# Fitting an antibody to the acidic face of a DUF1818 protein

This site on a bacterial DUF1818 domain-containing protein is crowded with glutamates, mixed with hydrophobic side chains and a few basic ones. Covering a carboxylate strips away its water, so a binder must offer salt bridges or hydrogen bonds in exchange while also fitting the nonpolar surface nearby. All structures and binding effects described here are computed predictions, not experimental measurements.

Target sequence: MRVLKKGNGWRIGVNPVAREFKGLVGTDEWAVELTEAELNDFCRLLRQLADTMQQMESELMDEEKIACEAESSLLWMEVEGYPHAYSLRFILNSGRGVEGKWDSTVVRDLIQAAAMLDVF

Starting antibody Fv: VH: QVQLVQSGAEVKKPGASVKVSCKASGYKASIADIHWVRQAPGQGLEWMGYIAMFNGTIKYHQNFKDRVTMTRDTSISTAYMELSRLRSDDTAVYYCARGDLEISLHKDFVYWGQGTTVTVSS VL: DIVMSQSPSSLSASVGDRVTITCKSSQSLLARLGAEEYFAWYQQKPGKSPKLLIYWVSTRASGVPDRFSGSGSGTDFTLTISSLQPEDFATYYCQQGYRISTFGQGTKLEIK

Predicted structure:
């Protein structure tokens, strides 16, 4: 029932029976608890940005970088770098003031793990 | 050569709408984010939002989100900004602007349109 | 929103003077991941579109004379013109572009 996926430099998990904070995202060094709605938005916006970066590959020269952002009422998310290697950052729009960042070496695996979560 | 060419001046009455166009050309115009910035007479610059030419992603400044609509026509590389329910304090020059992929990935507006004067008077 | 406050609102100076314009953010840009990379300065002459002068706090845009320099960190940022020229008569705006873009209210520089 509880699922925690992790790799070098990233973690993402869900605990469906938790009362308020059913989600978790982080790195080896830190983790943030998320509400169900926040985790859903995190995964949805991350997928949206990953799709955008993949589509960008045909529009950019090999050495060109780009930044793309997406936002919901609950969080802001940005990717920056090459279509095949980019960093990820997010900010919760709640009063908790949470921010997080993953470097480009881990983001691909985090995206795959997020896509495989059986979330709400 | 990057160029942003805007539509001509408009005179409107309170309560009407205005739609300003910005035709983008040059390097990577098809994937640029087109930002809209206005300037009331004798006042500073005010960012209104942007639209991504690539996929239509939109972000509005909260002061405008209930009245502004940004759209694009990729077939003619043109972005549009429509402001509805106009008031006299919407009188301003409206600029479109974009960044440069070679210099910065952030909202550093290297290229600006010539500006479109919108006058709202009874 | 982050509010950007410039000072002075206007100033007069002579050709050859060293001029400093300051911009203060309502929140530390150090407290946000990479937010200083979104800090810029613009010059606007009457009747013209703005022109980018400085980005990333201190990097001059292409074609900008080296008498223009930017510095700062956290909440406090400065634009310096080391030797004022007649063509530098303009209004100057600071800008931060992290998530949303906000401009300072402007500093009008008049040449005596």
């Amino acid at each position: 029932m509880r699922v925690l996926k992790k790799g070098n430099g990233w973690r993402i998990g869900v605990n469906p029976v938790a009362r308020e904070f059913k989600g978790l995202v982080g790195t080896d060094e830190w983790a943030v608890e998320l509400t169900e709605a926040e985790l859903n938005d995190f995964c949805r916006l991350l997928r949206q940005l990953a799709d955008t970066m993949q589509q960008m590959e045909s529009e950019l020269m090999d050495e060109e970088k780009i930044a793309c952002e997406a936002e919901s009422s609950l969080l802001w998310m940005e990717v920056e770098g090459y279509p095949h290697a980019y960093s990820l950052r997010f900010i919760l729009n709640s009063g908790r003031g949470v921010e997080g960042k993953w470097d480009s070496t881990v983001v691909r695996d985090l995206i795959q793990a997020a896509a495989m979560l059986d979330v709400f | 050569q990057v160029q942003l060419v805007q539509s001509g001046a408009e005179v409107k009455k309170p309560g009407a709408s205005v739609k300003v166009s910005c035709k983008a050309s040059g390097y990577k115009a098809s994937i640029a984010d087109i930002h809209w910035v206005r300037q009331a007479p004798g006042q500073g610059l005010e960012w209104m939002g942007y639209i991504a030419m690539f996929n239509g992603t939109i972000k509005y400044h909260q002061n405008f989100k209930d009245r502004v609509t940004m759209t694009r026509d990729t077939s003619i590389s043109t972005a549009y900004m429509e402001l509805s329910r106009l008031r006299s304090d919407d009188t301003a020059v409206y600029y479109c602007a974009r960044g440069d992929l070679e210099i910065s990935l952030h909202k550093d507006f290297v290229y600006w349109g010539q500006g479109t004067t919108v006058t709202v008077s009874s | 929103d982050i509010v950007m406050s410039q000072s002075p609102s206007s100033l007069s100076a002579s050709v050859g003077d060293r001029v400093t314009i300051t911009c203060k953010s309502s929140q530390s840009l150090l407290a946000r991941l990479g937010a200083e990379e979104y800090f810029a300065w613009y010059q606007q002459k009457p009747g013209k579109s703005p022109k980018l002068l400085i980005y990333w706090v201190s990097t001059r845009a292409s074609g900008v004379p080296d008498r223009f320099s930017g510095s700062g960190s956290g909440t406090d940022f400065t634009l310096t013109i080391s030797s004022l020229q007649p063509e530098d008569f303009a209004t100057y705006y600071c800008q931060q572009g992290y998530r949303i873009s906000t401009f300072g209210q402007g500093t009008k520089l008049e040449i005596k």

Numbering is sequential along each chain and follows no antibody scheme. Antibody residues are labelled heavy or light; all others belong to the target.

At the start, heavy I31 and heavy F54 lie against the target helix carrying M56 and E59. On the target's strands, heavy K59, heavy K107 and light R99 pair with E69 or E71, and light R32 pairs with E99. Each variant is built on the best design so far, called the working design.

## 1. Heavy K28L

Heavy K28L ranks far worse than the start. The lysine, in CDR-H1, donates a hydrogen bond to the backbone of target E59, which a leucine side chain cannot do. That loss may contribute, but the modelled complex is too uncertain to show what leucine does instead.

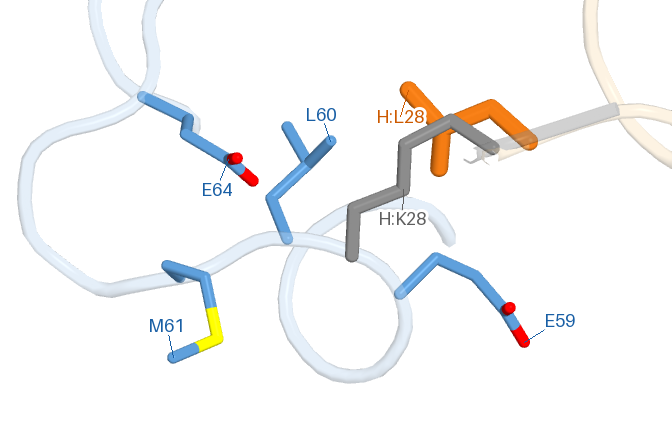
Heavy K28L near target E59, L60, M61 and E64, with the old side chain gray, the new one orange and target residues blue. Here and below, any dashes link polar atoms that lie close in one sampled model; some don't hold up in repeat predictions, and the text doesn't count them.

## 2. Heavy K28G

Heavy K28G also scores far below the start. Glycine removes the side chain that reaches target E59, and again the antibody cannot be placed reliably. Since shrinking the residue hurts too, leucine's branched shape is unlikely to be the whole problem.

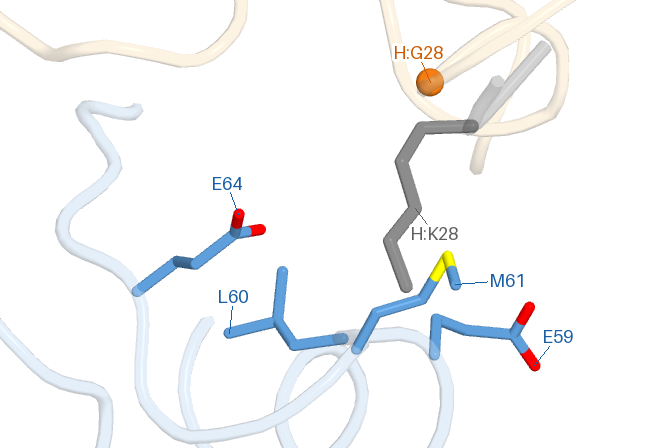
Heavy K28G beside target E59, L60, M61 and E64.

## 3. Heavy K28Y

With heavy K28Y, predicted affinity is lower than at the start. Tyrosine rests against target E64 and hydrogen-bonds to it, but the bond to the E59 backbone disappears, and heavy Y27 loses its own bond to E64. The new contact seems to come at a neighbour's expense.

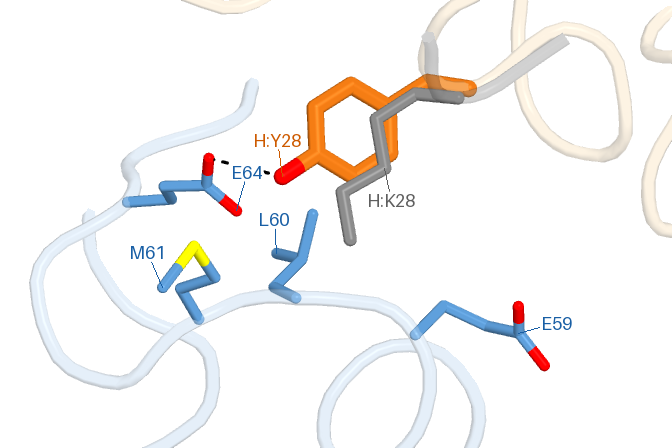
Heavy K28Y with target E59, L60, M61 and E64.

## 4. Heavy K28Y/L105E

Heavy K28Y/L105E ranks worse, so the start remains the working design. This time tyrosine lies against target L60 and E64 and bonds to the M61 backbone, while heavy Y27 again loses its bond. In CDR-H3, a leucine that covered target K65, I66 and E80 becomes a glutamate close to E80. Repulsion is plausible, but the tyrosine is already unfavorable alone, leaving the glutamate's cost uncertain.

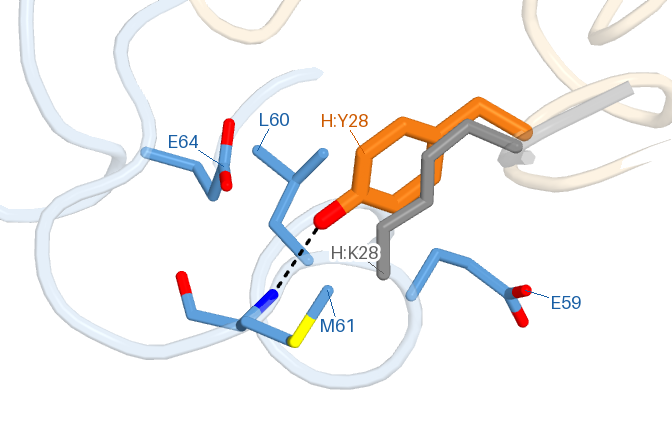
The heavy K28Y mutation of this pair, near target E59, L60, M61 and E64.

## 5. Heavy S30R/D108T

Heavy S30R/D108T ranks better and becomes the working design. Serine only grazes target E59, whereas arginine forms a salt bridge with it. Heavy position 108 has no stable target contact before or after, although removing its negative charge may suit an acidic surface. This pair alone cannot apportion the gain.

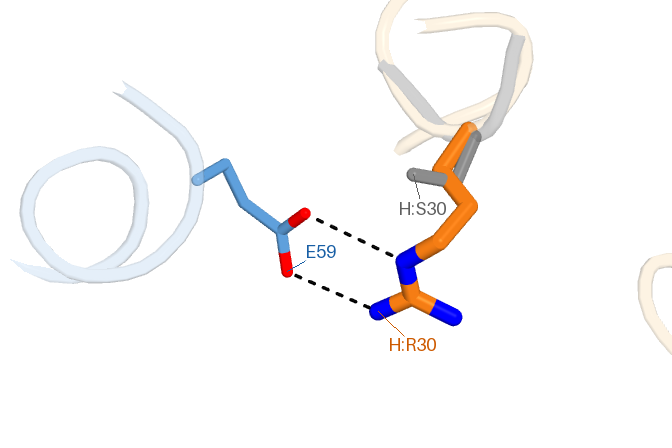
Heavy S30R beside target E59.

## 6. Heavy R30G

Predicted affinity is lower with heavy R30G. The salt bridge to target E59 vanishes, and added packing by heavy F54 and heavy I103 does not make up the difference. Because heavy T108 stays in place, this suggests that the arginine itself contributes, and it is retained.

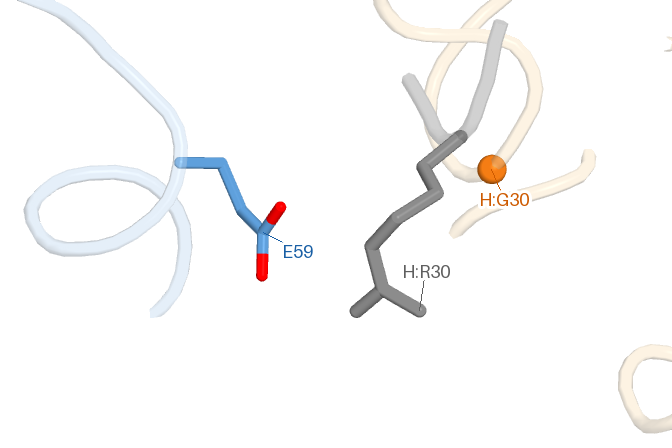
Heavy R30G beside target E59.

## 7. Heavy S104G

Heavy S104G scores above the working design and is carried forward. Serine's hydrogen bond to the backbone of target K65 is lost, and glycine only brushes K65 and E80. However, heavy L101 now makes a backbone-to-backbone bond with K65 and settles against I66. Heavy K28 gains contact with M61, and light E37 no longer sits near the like-charged E80. Glycine's flexibility probably lets CDR-H3 seat better, so a residue can help through its neighbours.

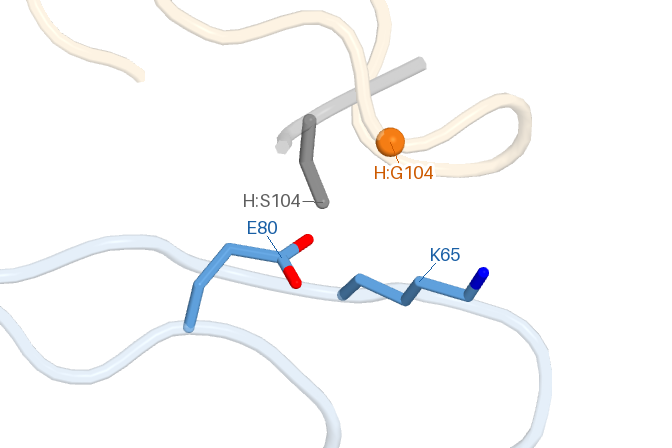
Heavy S104G near target K65 and E80, with the old binder overlaid on the new pose.

## 8. Heavy R30K/F54L

Heavy R30K/F54L ranks worse and is set aside. Lysine keeps the positive charge but not the salt bridge to target E59. In CDR-H2, phenylalanine spans T52, Q55, M56 and E59, while leucine reaches only M56. Both mutations thin the contact with the helix, and either could explain the decline.

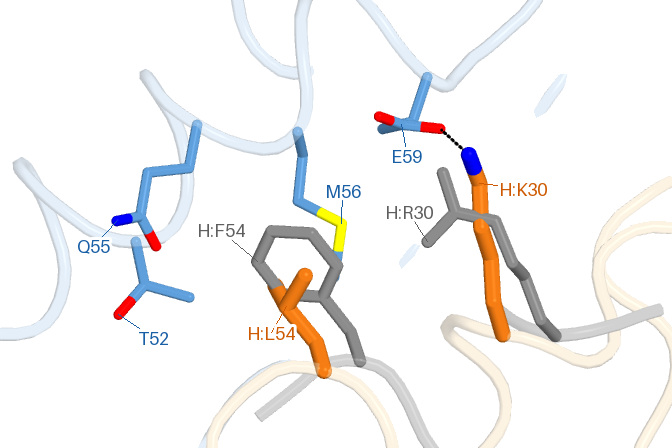
Heavy F54L and heavy R30K with target T52, Q55, M56 and E59.

## 9. Heavy D33I/G104L

The heavy D33I/G104L variant scores below the working design. Aspartate has only marginal contact with target A67, and isoleucine finds no lasting partner. Leucine adds packing against K65, I66 and E80, but heavy L101 loses its packing on E64, and heavy K59 trades E69 for E71. Bulk may disturb the arrangement that glycine allows, though the two mutations are not separated.

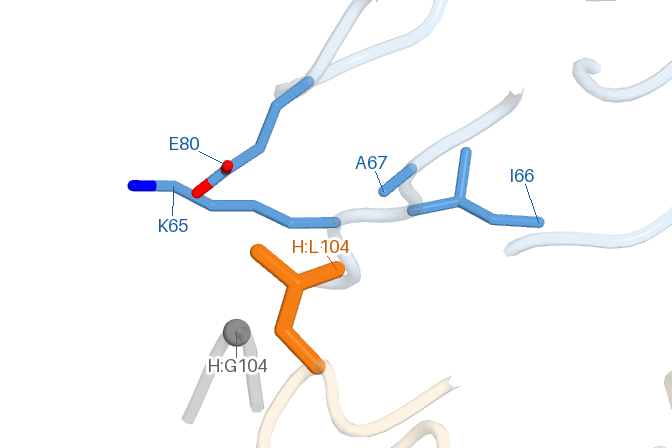
Heavy G104L near target K65, I66, A67 and E80.

## 10. Heavy K28G/E102D

For heavy K28G/E102D, predicted affinity is lower. In the working design the lysine lies against target M61 and E64, and glycine keeps only a glancing contact with E64. Shortening the glutamate to aspartate loses packing on E63 yet leaves a negative charge near E63 and E64. The pair appears to sacrifice contact without relieving repulsion.

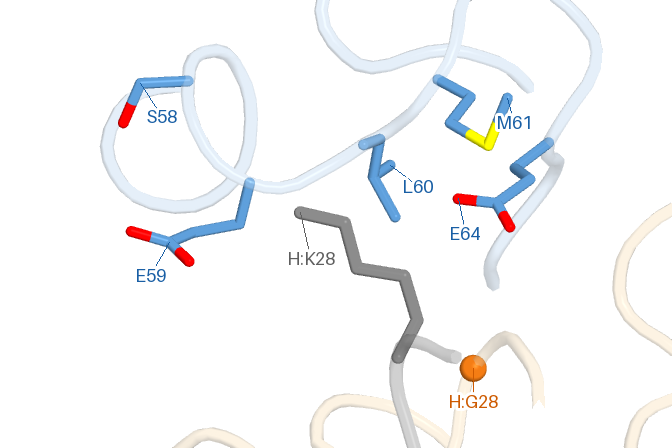
Heavy K28G with target S58, E59, L60, M61 and E64.

## 11. Light A31D/R99K

Light A31D/R99K ranks worse than the working design. Light position 31 only skims target E99 with either side chain. In CDR-L3, lysine preserves arginine's contacts with target W76 and N93 but loses the E71 salt bridge and the I91 packing. Arginine's broad, flat tip may serve more partners at once, although the added aspartate could also carry a cost.

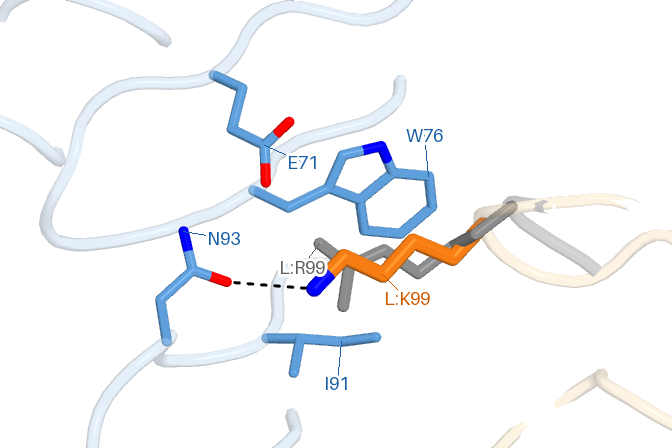
Light R99K among target E71, W76, I91 and N93.

## 12. Heavy R30K

Alone, heavy R30K scores below the working design. The bridge to target E59 is lost, as are the packing of heavy K28 on M61 and that of heavy E102 on E63. Charge alone seems insufficient: arginine's reach and hydrogen-bonding geometry probably matter. It follows that the decline in variant 8 cannot simply be assigned to heavy F54L.

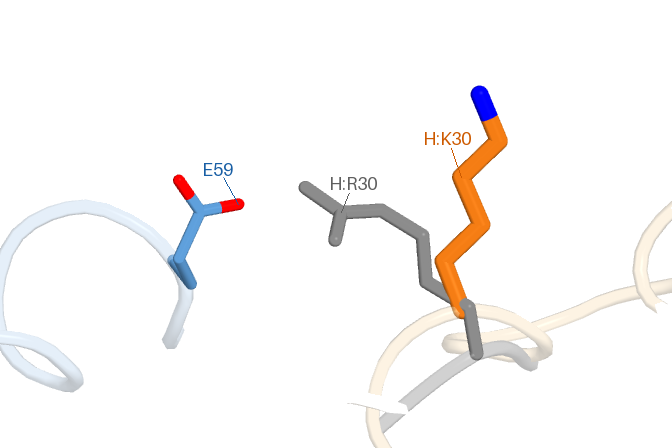
Heavy R30K beside target E59.

## 13. Heavy E102Y/K107Y

Predicted affinity is far lower with heavy E102Y/K107Y. Heavy position 102 leaves target E63 and, as tyrosine, contacts A67 and hydrogen-bonds to E69. Heavy position 107 loses its E69 salt bridge and finds no stable replacement. The antibody shifts on the target, and heavy Y50 also loses its contacts with E69. Disruption of this network is a likely cause, but neither mutation can be blamed individually.

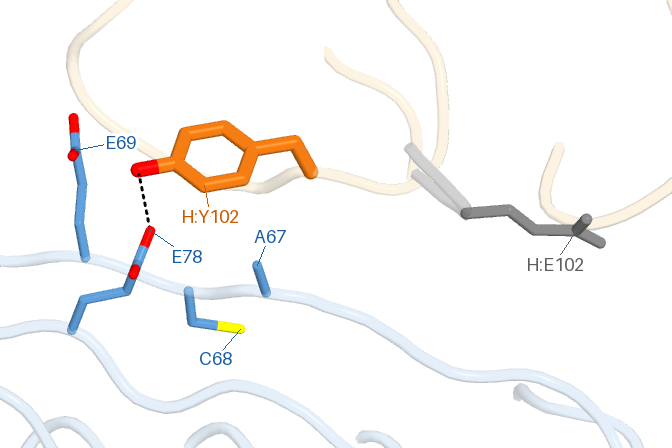
Heavy E102Y near target A67, C68, E69 and E78, with the old binder overlaid on the new pose.

## 14. Heavy T57Q/light G97S

Heavy T57Q/light G97S ranks better, and both mutations are kept. Threonine scarcely reaches target E69, whereas the longer glutamine hydrogen-bonds to its backbone. Light position 97 has no persistent target contact in either form. Elsewhere, heavy K59 gains a salt bridge to E71 and heavy K107 gains one to E78, while light L33 and light Y38 lose hydrogen bonds. The net gain may reflect better pairing with the acidic strands, to which either mutation could contribute.

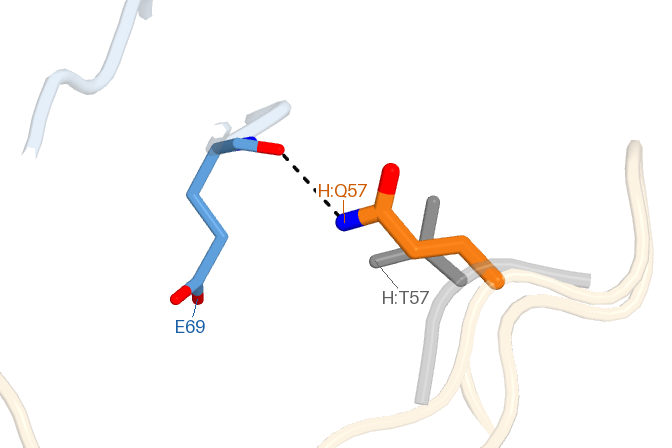
Heavy T57Q beside target E69.

## The resulting design

Variant 14 is the best overall, combining heavy S30R/T57Q/S104G/D108T with light G97S. It ranks far better than the start, and its interface is predicted with confidence.

Final sequences: VH: QVQLVQSGAEVKKPGASVKVSCKASGYKARIADIHWVRQAPGQGLEWMGYIAMFNGQIKYHQNFKDRVTMTRDTSISTAYMELSRLRSDDTAVYYCARGDLEIGLHKTFVYWGQGTTVTVSS VL: DIVMSQSPSSLSASVGDRVTITCKSSQSLLARLGAEEYFAWYQQKPGKSPKLLIYWVSTRASGVPDRFSGSGSGTDFTLTISSLQPEDFATYYCQQSYRISTFGQGTKLEIK

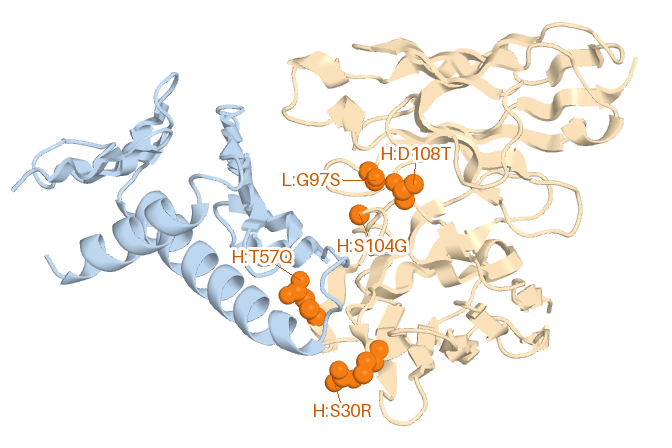
The whole final complex, with the target pale blue, the binder pale orange and side chains that differ from the start as orange spheres.

## What this target wants from a binder

The predictions favor well-placed positive charges over the acidic strands: heavy K59 and heavy K107 around target E69, E71 and E78, light R99 at E71, and light R32 at E99. Heavy Y50 and heavy Q57 add hydrogen bonds at E69. Aromatic rings supply packing, heavy F54 on the helix and light Y98 on I91. These roles rest on modelled contacts or paired mutations.

Single mutations give firmer support for lysine at heavy 28, arginine at heavy 30 and glycine at heavy 104, although the first two are not among the final model's main contacts. The glycine appears to help heavy L101 pair with the backbone of target K65.

The predictions argue against replacing heavy K28 with leucine, glycine or tyrosine, and against treating lysine as interchangeable with arginine. More tentatively, they disfavor bulk at heavy 104, added negative charge beside target E80, and new contacts that displace the network around target E69.